User: The target is the phosphocarrier protein HPr from Psittacicella.

Target sequence: MTVSKDLIITAPHGIHMRPATAFAKAAKEFESKVTITAAGETVSAKSPVKIISLNLAKDTAITLTCDGADEEKALETLSALINTLE

Starting nanobody, numbered sequentially along the chain: QVQLQESGGGLVQAGGSLRLSCAVSGSIFRIDEVDWYRQAPGKQRELVASLNVFDGPDYADSVKGRFTITRDNAKNTVYLQMNSLKPEDTAVYYCHAYVPLPSNPRRVNNYWGQGTQVTVSS

The predicted pose of the binder on its target:
Amino acid sequence: MTVSKDLIITAPHGIHMRPATAFAKAAKEFESKVTITAAGETVSAKSPVKIISLNLAKDTAITLTCDGADEEKALETLSALINTLE
Amino acid sequence: QVQLQESGGGLVQAGGSLRLSCAVSGSIFRIDEVDWYRQAPGKQRELVASLNVFDGPDYADSVKGRFTITRDNAKNTVYLQMNSLKPEDTAVYYCHAYVPLPSNPRRVNNYWGQGTQVTVSS
């Protein structure tokens, strides 16, 4: 079973290297697979480089997906986190 | 233009070893991440190993302890050392690299190689 949440990137400078690194580090604490989908492209959110490759500017729509034993906790924590990073 | 060239595939007996190479050429400043994927006939492509500039290597559970990803930055080449090979490892192996854009290094593009066949006989 997987869980997903649709989000809009509200960070003024988008999700660049520093917020991407912080997010990936947080995602690595969960056993679940964590992916971000934007504009039809899906990548692992446990790689800062892959997150950056999505070019997540302010106002970009994404889907955050978690799949694993701790998927609900991962989704709750990570969806609350992504727009707090700068 | 960036190009990826895999090599080192072939036929090997179960229990044997192979080392795959992925040479990255073209107008490149650096390589931010390289992945190895594999695709067996009738199956979806799966991530096998990943190496980026921020973290140590990461591996799929099915290959952990048997495969090792490394890089030689002087040669812009990434290797996948595959030990204790099993028939289940038979697949086409692809390298996939993330390289910063020359004009804007805050952006990265990704590039795929053509693949190299690995066949493990029992």
């Amino acid at each position: 079973m997987t869980v997903s949440k649709d989000l809009i990137i509200t960070a003024p400078h988008g999700i660049h290297m520093r917020p991407a690194t912080a997010f990936a580090k947080a995602a690595k604490e969960f056993e679940s697979k964590v992916t971000i989908t934007a504009a039809g492209e899906t990548v692992s959110a446990k790689s800062p480089v892959k997150i950056i490759s999505l070019n997540l500017a302010k106002d970009t729509a994404i889907t955050l997906t978690c799949d694993g034993a701790d998927e609900e906790k991962a989704l709750e924590t990570l969806s609350a986190l992504i727009n707090t990073l700068e | 233009q960036v190009q990826l060239q895999e090599s080192g595939g072939g036929l090997v007996q179960a229990g044997g070893s192979l080392r795959l190479s992925c040479a990255v050429s073209g107008s490149i400043f650096r390589i931010d991440e390289v992945d190895w994927y594999r695709q067996a006939p009738g199956k979806q492509r799966e991530l096998v190993a990943s190496l980026n500039v921020f973290d140590g290597p990461d591996y799929a559970d099915s290959v952990k302890g048997r495969f090792t990803i490394t890089r030689d930055n002087a040669k812009n080449t990434v290797y996948l050392q595959m030990n204790s090979l099993k028939p289940e490892d038979t697949a086409v192996y692809y390298c996939h690299a993330y390289v910063p854009l020359p004009s804007n290094p805050r952006r990265v593009n990704n590039y795929w190689g053509q693949g190299t066949q690995v066949t493990v006989s029992s």

All structures and mutation effects here are computed predictions, not measurements.

Is binding impaired by G56P in the binder?

Expert: Yes, it's predicted to be severely impaired. G56, in CDR2, has no steady contact with the target, and the variant can't be placed reliably, so contacts don't explain the loss. Proline restricts the backbone far more than glycine, which may not suit the loop in this sequence context.

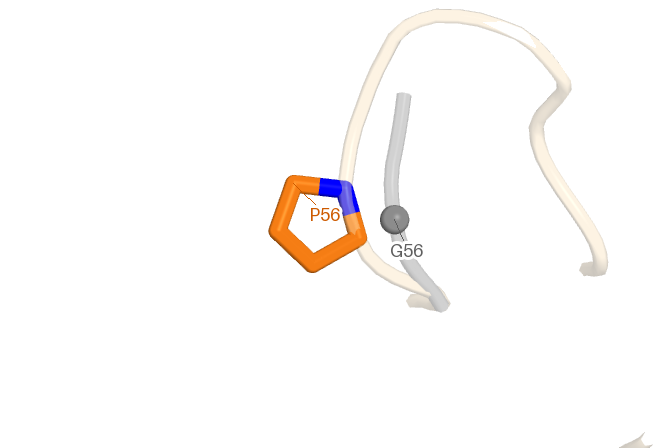
G56P laid onto the parent's pose, with no target residue near enough to draw; close-ups show old side chains in gray, new ones in orange and target residues in blue. In every panel, a dashed line is a polar contact in that particular model; the text follows the consensus of the predictions, so the two can differ.

User: What happens to affinity for the target when G56P, R106G and N109H are introduced into the binder?

Expert: Predicted affinity falls sharply. In CDR3, R106 only grazes target I52, while N109, like G56, has no steady contact. No reliable binding mode emerges, so the two CDR3 mutations don't rescue G56P.

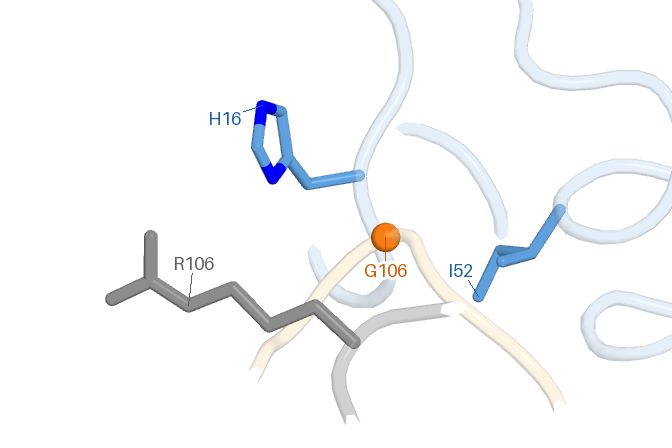
R106G, with target H16 and I52.

User: Is the D32L variant a stronger binder?

Expert: Yes, it's predicted to be stronger. This CDR1 position rests against target V49 both before and after. Leucine probably suits that hydrophobic helix residue better than aspartate, whose charge is costly to shield from water. D32L becomes part of the parent sequence.

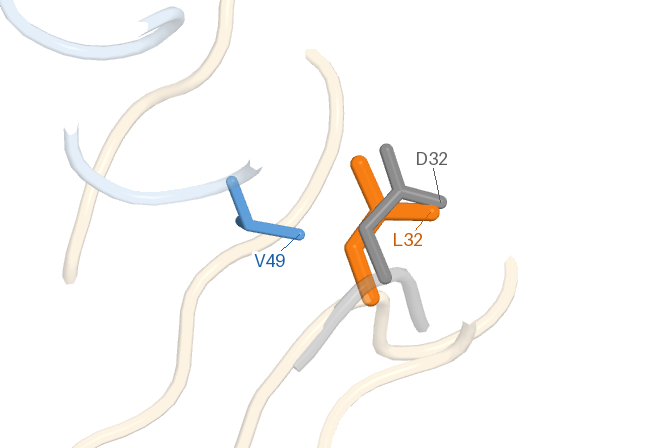
D32L, with target V49.

User: Say whether R30S raises binding.

Expert: It doesn't; predicted binding is about flat. Neither arginine nor serine makes a lasting target contact from this CDR1 position, which may be why the lost length and charge matter little. The parent sequence keeps R30.

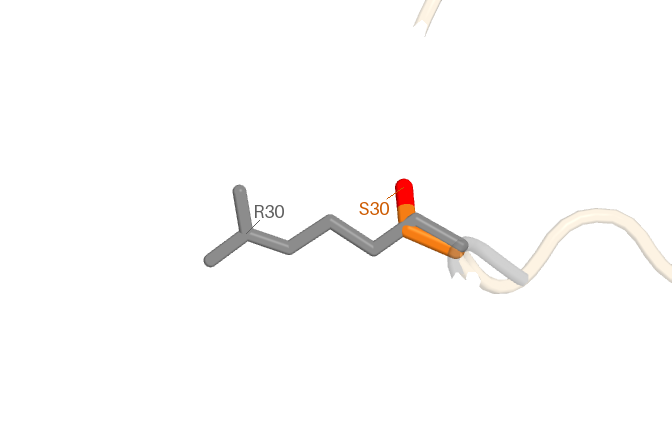
R30S, with no target residue near enough to draw.

User: Is binding impaired by Y98L?

Expert: Yes, it's expected to be greatly impaired. Y98, in CDR3, lies against target V49, K50 and S53. Leucine keeps the first two but loses S53, suggesting that this stretch of helix needs the reach and broad face of the tyrosine ring. Y98 stays.

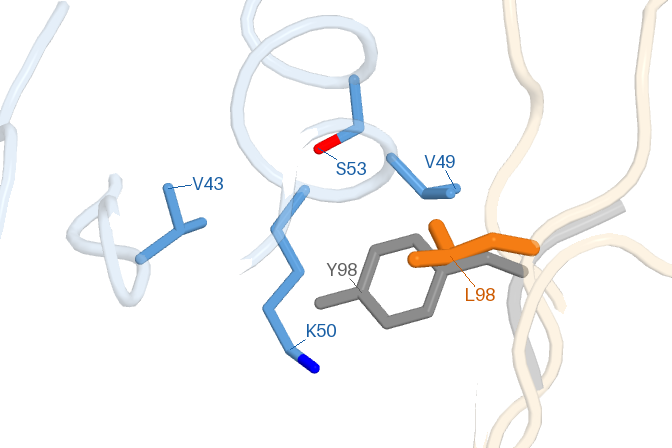
Y98L, with target V43, V49, K50 and S53.

User: What happens to affinity when G56P, V99L and P100L are introduced?

Expert: Predicted affinity rises. None of these positions, 56 in CDR2 or 99 and 100 in CDR3, steadily touches the target before or after, and binder R107 loses its packing against target N55. Contacts therefore don't explain the gain, though altered loop shapes might.

G56P is harmful alone in the starting design, so its effect may depend on the accompanying mutations or on L32. No single mutation can take the credit, and all three join the parent sequence.

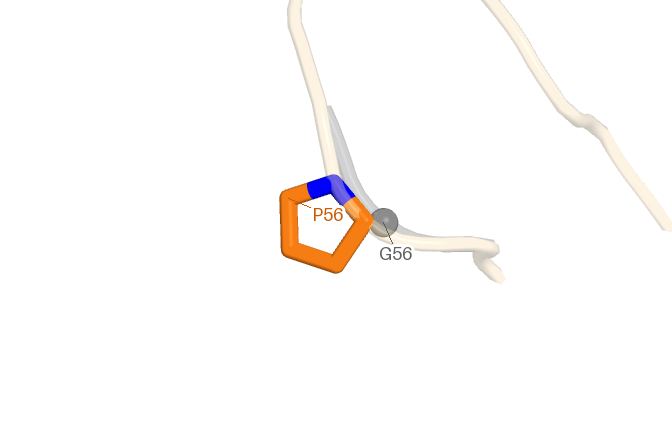
G56P, with no target residue close enough to show.

User: Is the E33Y variant a stronger binder?

Expert: No, it's predicted to be far weaker. E33, in CDR1, hydrogen-bonds to target S47, lies against V49 and K50, and forms a salt bridge with K50. With tyrosine, the binder finds no dependable placement. A bulky neutral ring can't replace that charge pairing, which is a likely cause.

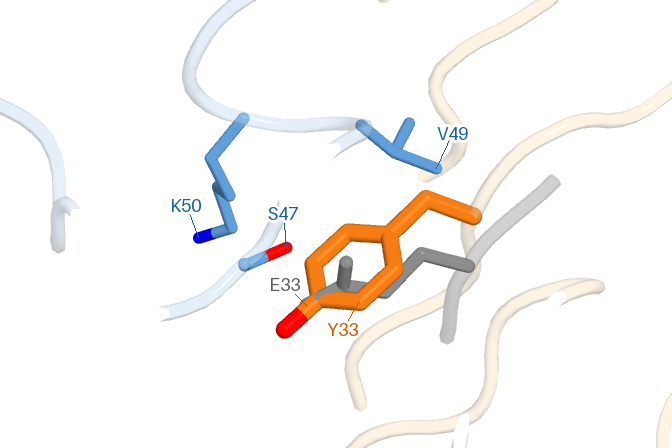
E33Y, with target S47, V49 and K50.

User: Say whether combining E33A, N52D and V108P raises binding.

Expert: It doesn't; it greatly lowers predicted binding. A33 only brushes target V49, losing the hydrogen bond and salt bridge. In CDR2, N52 grazes target S47, P48 and V49, whereas D52 grazes just S47.

In CDR3, V108 meets target S53, and proline adds V49 and I52, while binder R107 gains packing against target S53 and N55. These additions plausibly fail to offset losing the glutamate, though the effects aren't separated.

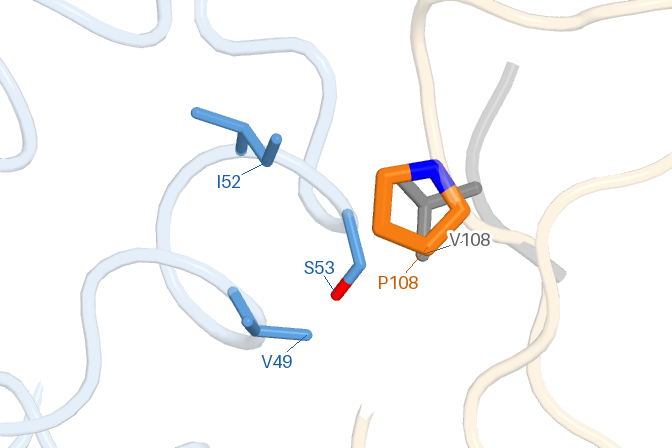
V108P, with target V49, I52 and S53.

User: Is binding impaired by L32F, E33R and Y98N together?

Expert: Yes, heavily, according to the prediction. All three parent residues touch target V49, and the variant has no trustworthy pose. Arginine would put a positive charge near target K50, asparagine removes the ring that spans the helix, and phenylalanine adds bulk. Any of these could contribute.

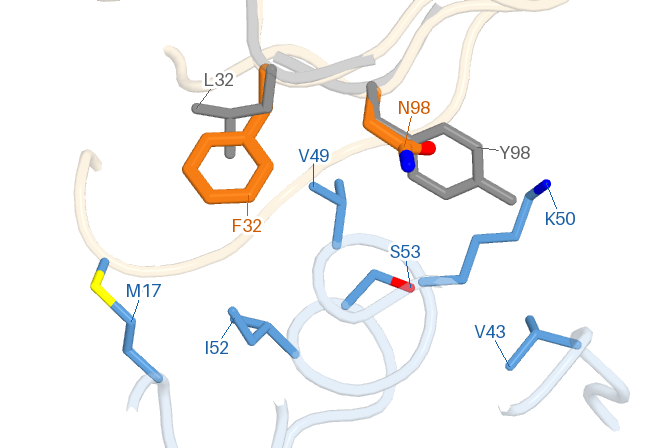
L32F and Y98N laid onto the parent's pose, with target residues including V49, K50 and S53.

User: What happens to affinity when V53N, F54L and R107K are introduced?

Expert: Computed affinity falls. F54, in CDR2, covers a hydrophobic patch formed by target M17, P48, V49 and I52, and leucine retains only P48. The faint contacts of binder V53 with target V49 and binder R107 with target N55 also vanish. Uncovering the patch seems the likeliest cause, but F54L isn't isolated.

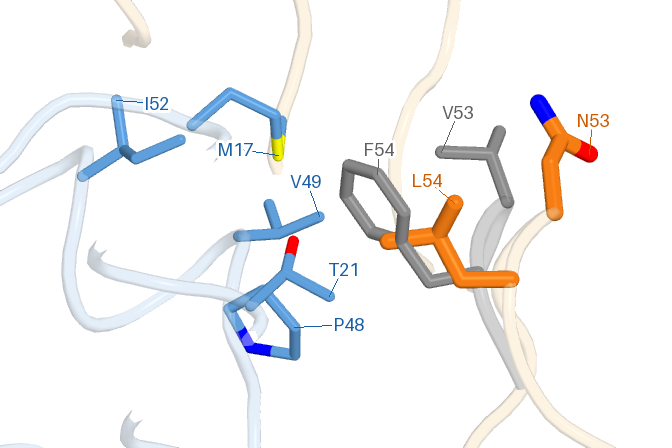
F54L and V53N, with target M17, T21, P48, V49 and I52.

User: Is the variant with E33L, D55Q and V108E a stronger binder?

Expert: No, it's modelled as much weaker, with no settled position on the target. In the parent sequence, E33 pairs with target K50, and D55 in CDR2 pairs with target K28. Neutral replacements can't form either salt bridge, and V108E puts a charge where valine rests on target S53. Their separate costs are unknown.

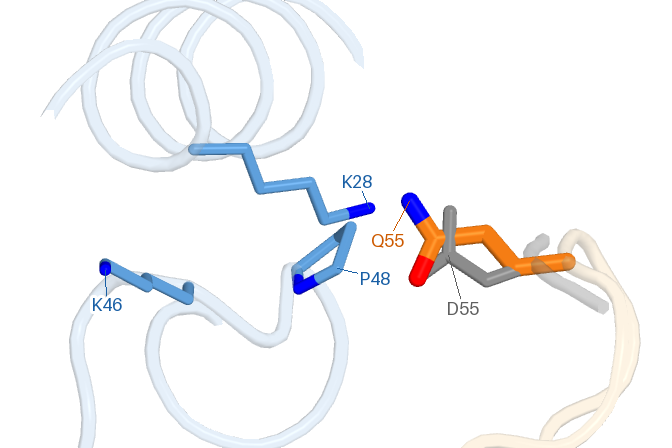
D55Q laid onto the parent's pose, with target K28, K46 and P48.

User: Say whether Y98V raises binding.

Expert: It doesn't; predicted binding drops steeply. Valine keeps target V49 but loses K50 and S53. The binder also shifts, breaking its E33 hydrogen bond to target S47 and its D35 salt bridge to target K50, while its R30 meets target M17. Together with Y98L, this suggests that smaller aliphatic residues can't stand in for tyrosine.

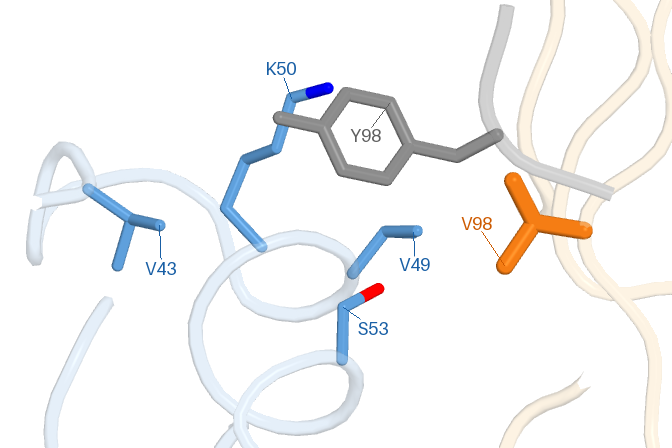
Y98V, with target V43, V49, K50 and S53.

User: Is binding impaired by L32E, Y98L and V108E together?

Expert: Yes, it's predicted to be badly impaired, and no reliable complex emerges. Y98L is already very costly alone. The glutamates may add to that by putting charges where hydrophobic side chains meet target V49 and S53.

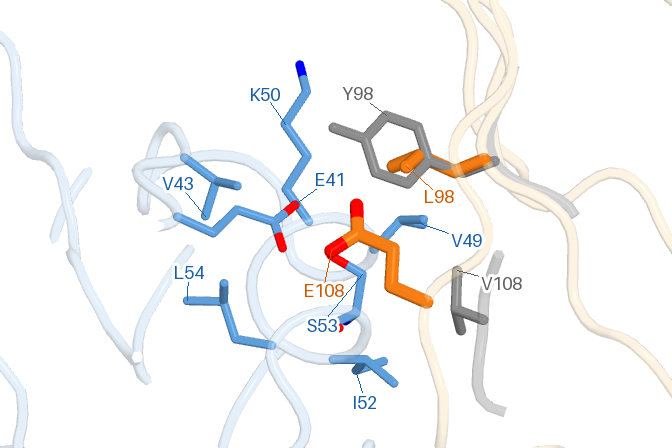
V108E and Y98L laid onto the parent's pose, with target residues including V49, K50, I52 and S53.

User: What happens to affinity when D58E, L99V and L100P are introduced?

Expert: Modelled affinity falls. None of these positions holds a steady target contact before or after, and binder R107 regains packing against target N55, so contacts offer no explanation. The variant undoes both CDR3 leucines while keeping P56, which hints that one or both help, although D58E in CDR2 could also be responsible. The parent sequence is unchanged.

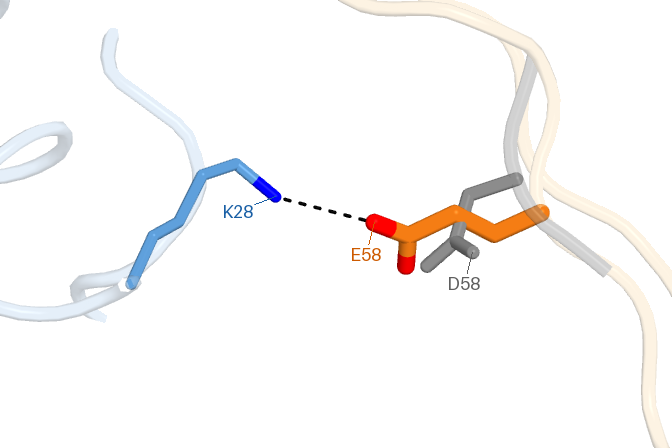
D58E, with target K28.

User: Is the D55N variant a stronger binder?

Expert: No, it's predicted to be weaker. D55 forms a salt bridge with target K28, whereas asparagine only skims K28 and P48. Because the two side chains are nearly the same size, the loss points to the negative charge as the useful feature.

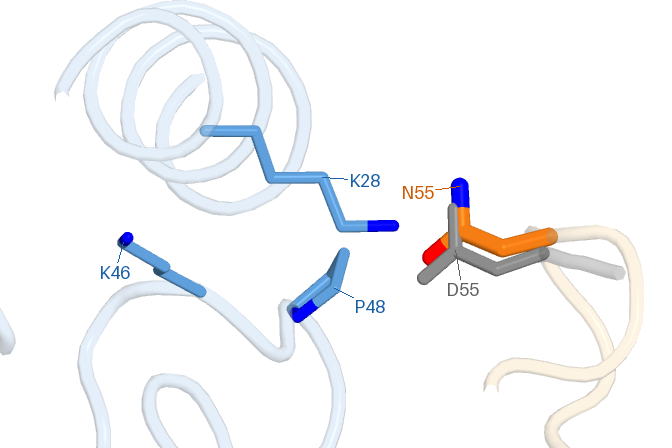
D55N, with target K28, K46 and P48.

User: Say whether combining D35N, F54S and N110H raises binding.

Expert: It doesn't; expected binding is far lower. D35N, in CDR1, removes a salt bridge to target K50, S54 keeps only P48 of the target's hydrophobic patch, and N110H, in CDR3, loses a faint contact with target E41.

The binder also repositions. Its L32 moves from target V49 to I52, its E33 loses the hydrogen bond to target S47, and its D55 leaves target K28 to bond with S47. Weakening two anchors at once may explain the slip.

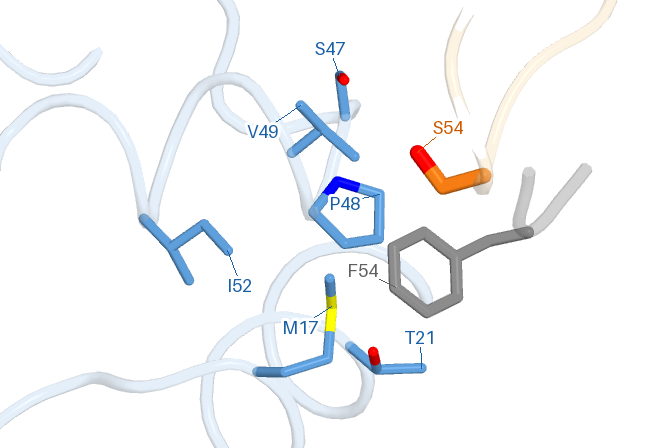
F54S, with target M17, T21, S47, P48, V49 and I52.

User: Is binding impaired by V53H, R107P and V108I together?

Expert: Yes, the predicted loss is large. I108 meets target S53 as valine does, while H53 and P107 lose only light contacts with target V49 and N55, respectively. Elsewhere, binder R106 picks up target N55, but E33 loses its packing against target V49, and F54 comes off target M17 and V49. The harm may thus be indirect, and it can't be assigned to one mutation.

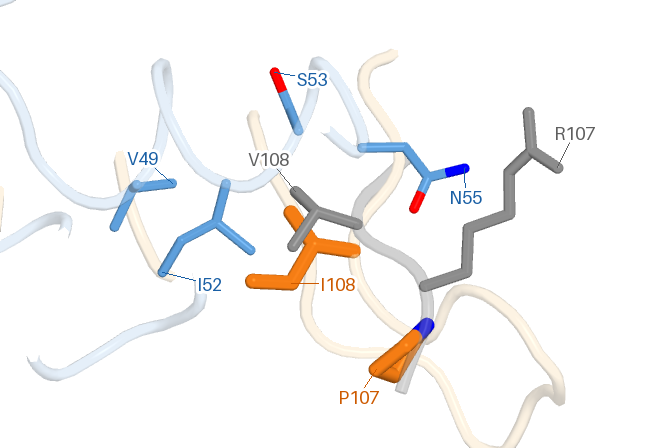
V108I and R107P, with target V49, I52, S53 and N55.

User: What happens to affinity when L32Y, E33D and D55P are introduced?

Expert: Predicted affinity falls a long way. Y32 still meets target V49, and D33 keeps the hydrogen bond to target S47 and salt bridge to K50, but not glutamate's packing. P55 merely grazes target K28.

The pose changes too: binder F54 leaves target M17 and V49 and gains A24, while binder N52 and V53 settle against target S47 and P48. Keeping an acid at position 33 is apparently not enough amid these changes.

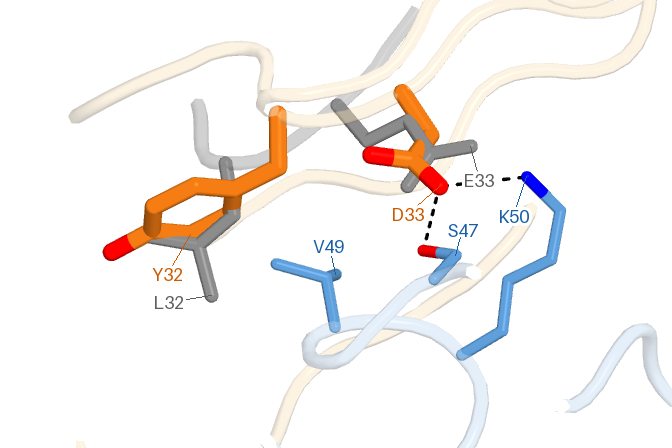
E33D and L32Y, with target S47, V49 and K50.

User: Which design comes out best overall?

Expert: The parent sequence carrying D32L, G56P, V99L and P100L is predicted to bind far better than the start, with moderate confidence in its modelled interface.

Final sequence: QVQLQESGGGLVQAGGSLRLSCAVSGSIFRILEVDWYRQAPGKQRELVASLNVFDPPDYADSVKGRFTITRDNAKNTVYLQMNSLKPEDTAVYYCHAYLLLPSNPRRVNNYWGQGTQVTVSS

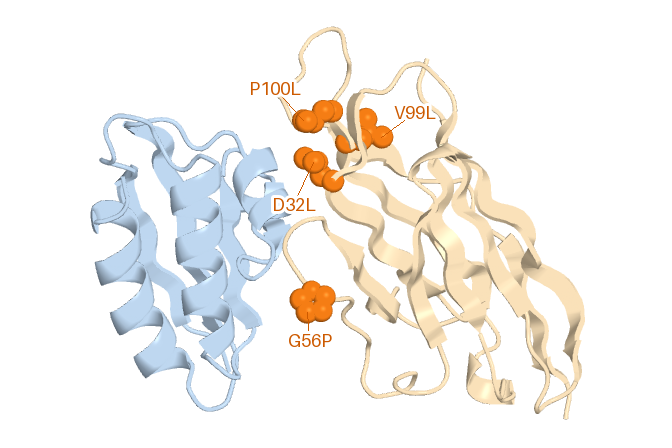
The final complex, with the target in pale blue, the binder in pale orange and side chains that differ from the start as orange spheres.

User: What does this target want from a binder?

Expert: The predictions favor hydrophobic cover around target V49, with acids facing the nearby lysines. On the binder, that means leucine over aspartate at 32, an aromatic F54 across target M17, P48, V49 and I52, and Y98 along target V49, K50 and S53, with a nonpolar V108 also meeting S53. Binder E33 and D35 pair with target K50, E33 also bonds to target S47, and D55 pairs with target K28.

Single mutations support the choices at 32, 33, 55 and 98, while those at 35, 54 and 108 rest on contacts and combined mutations. P56, L99 and L100 are favored as a set, despite making no steady contact.

The predictions disfavor neutralizing or reversing the interface acids, shrinking either aromatic residue, placing a charge at position 32, or adding G56P alone to the starting design.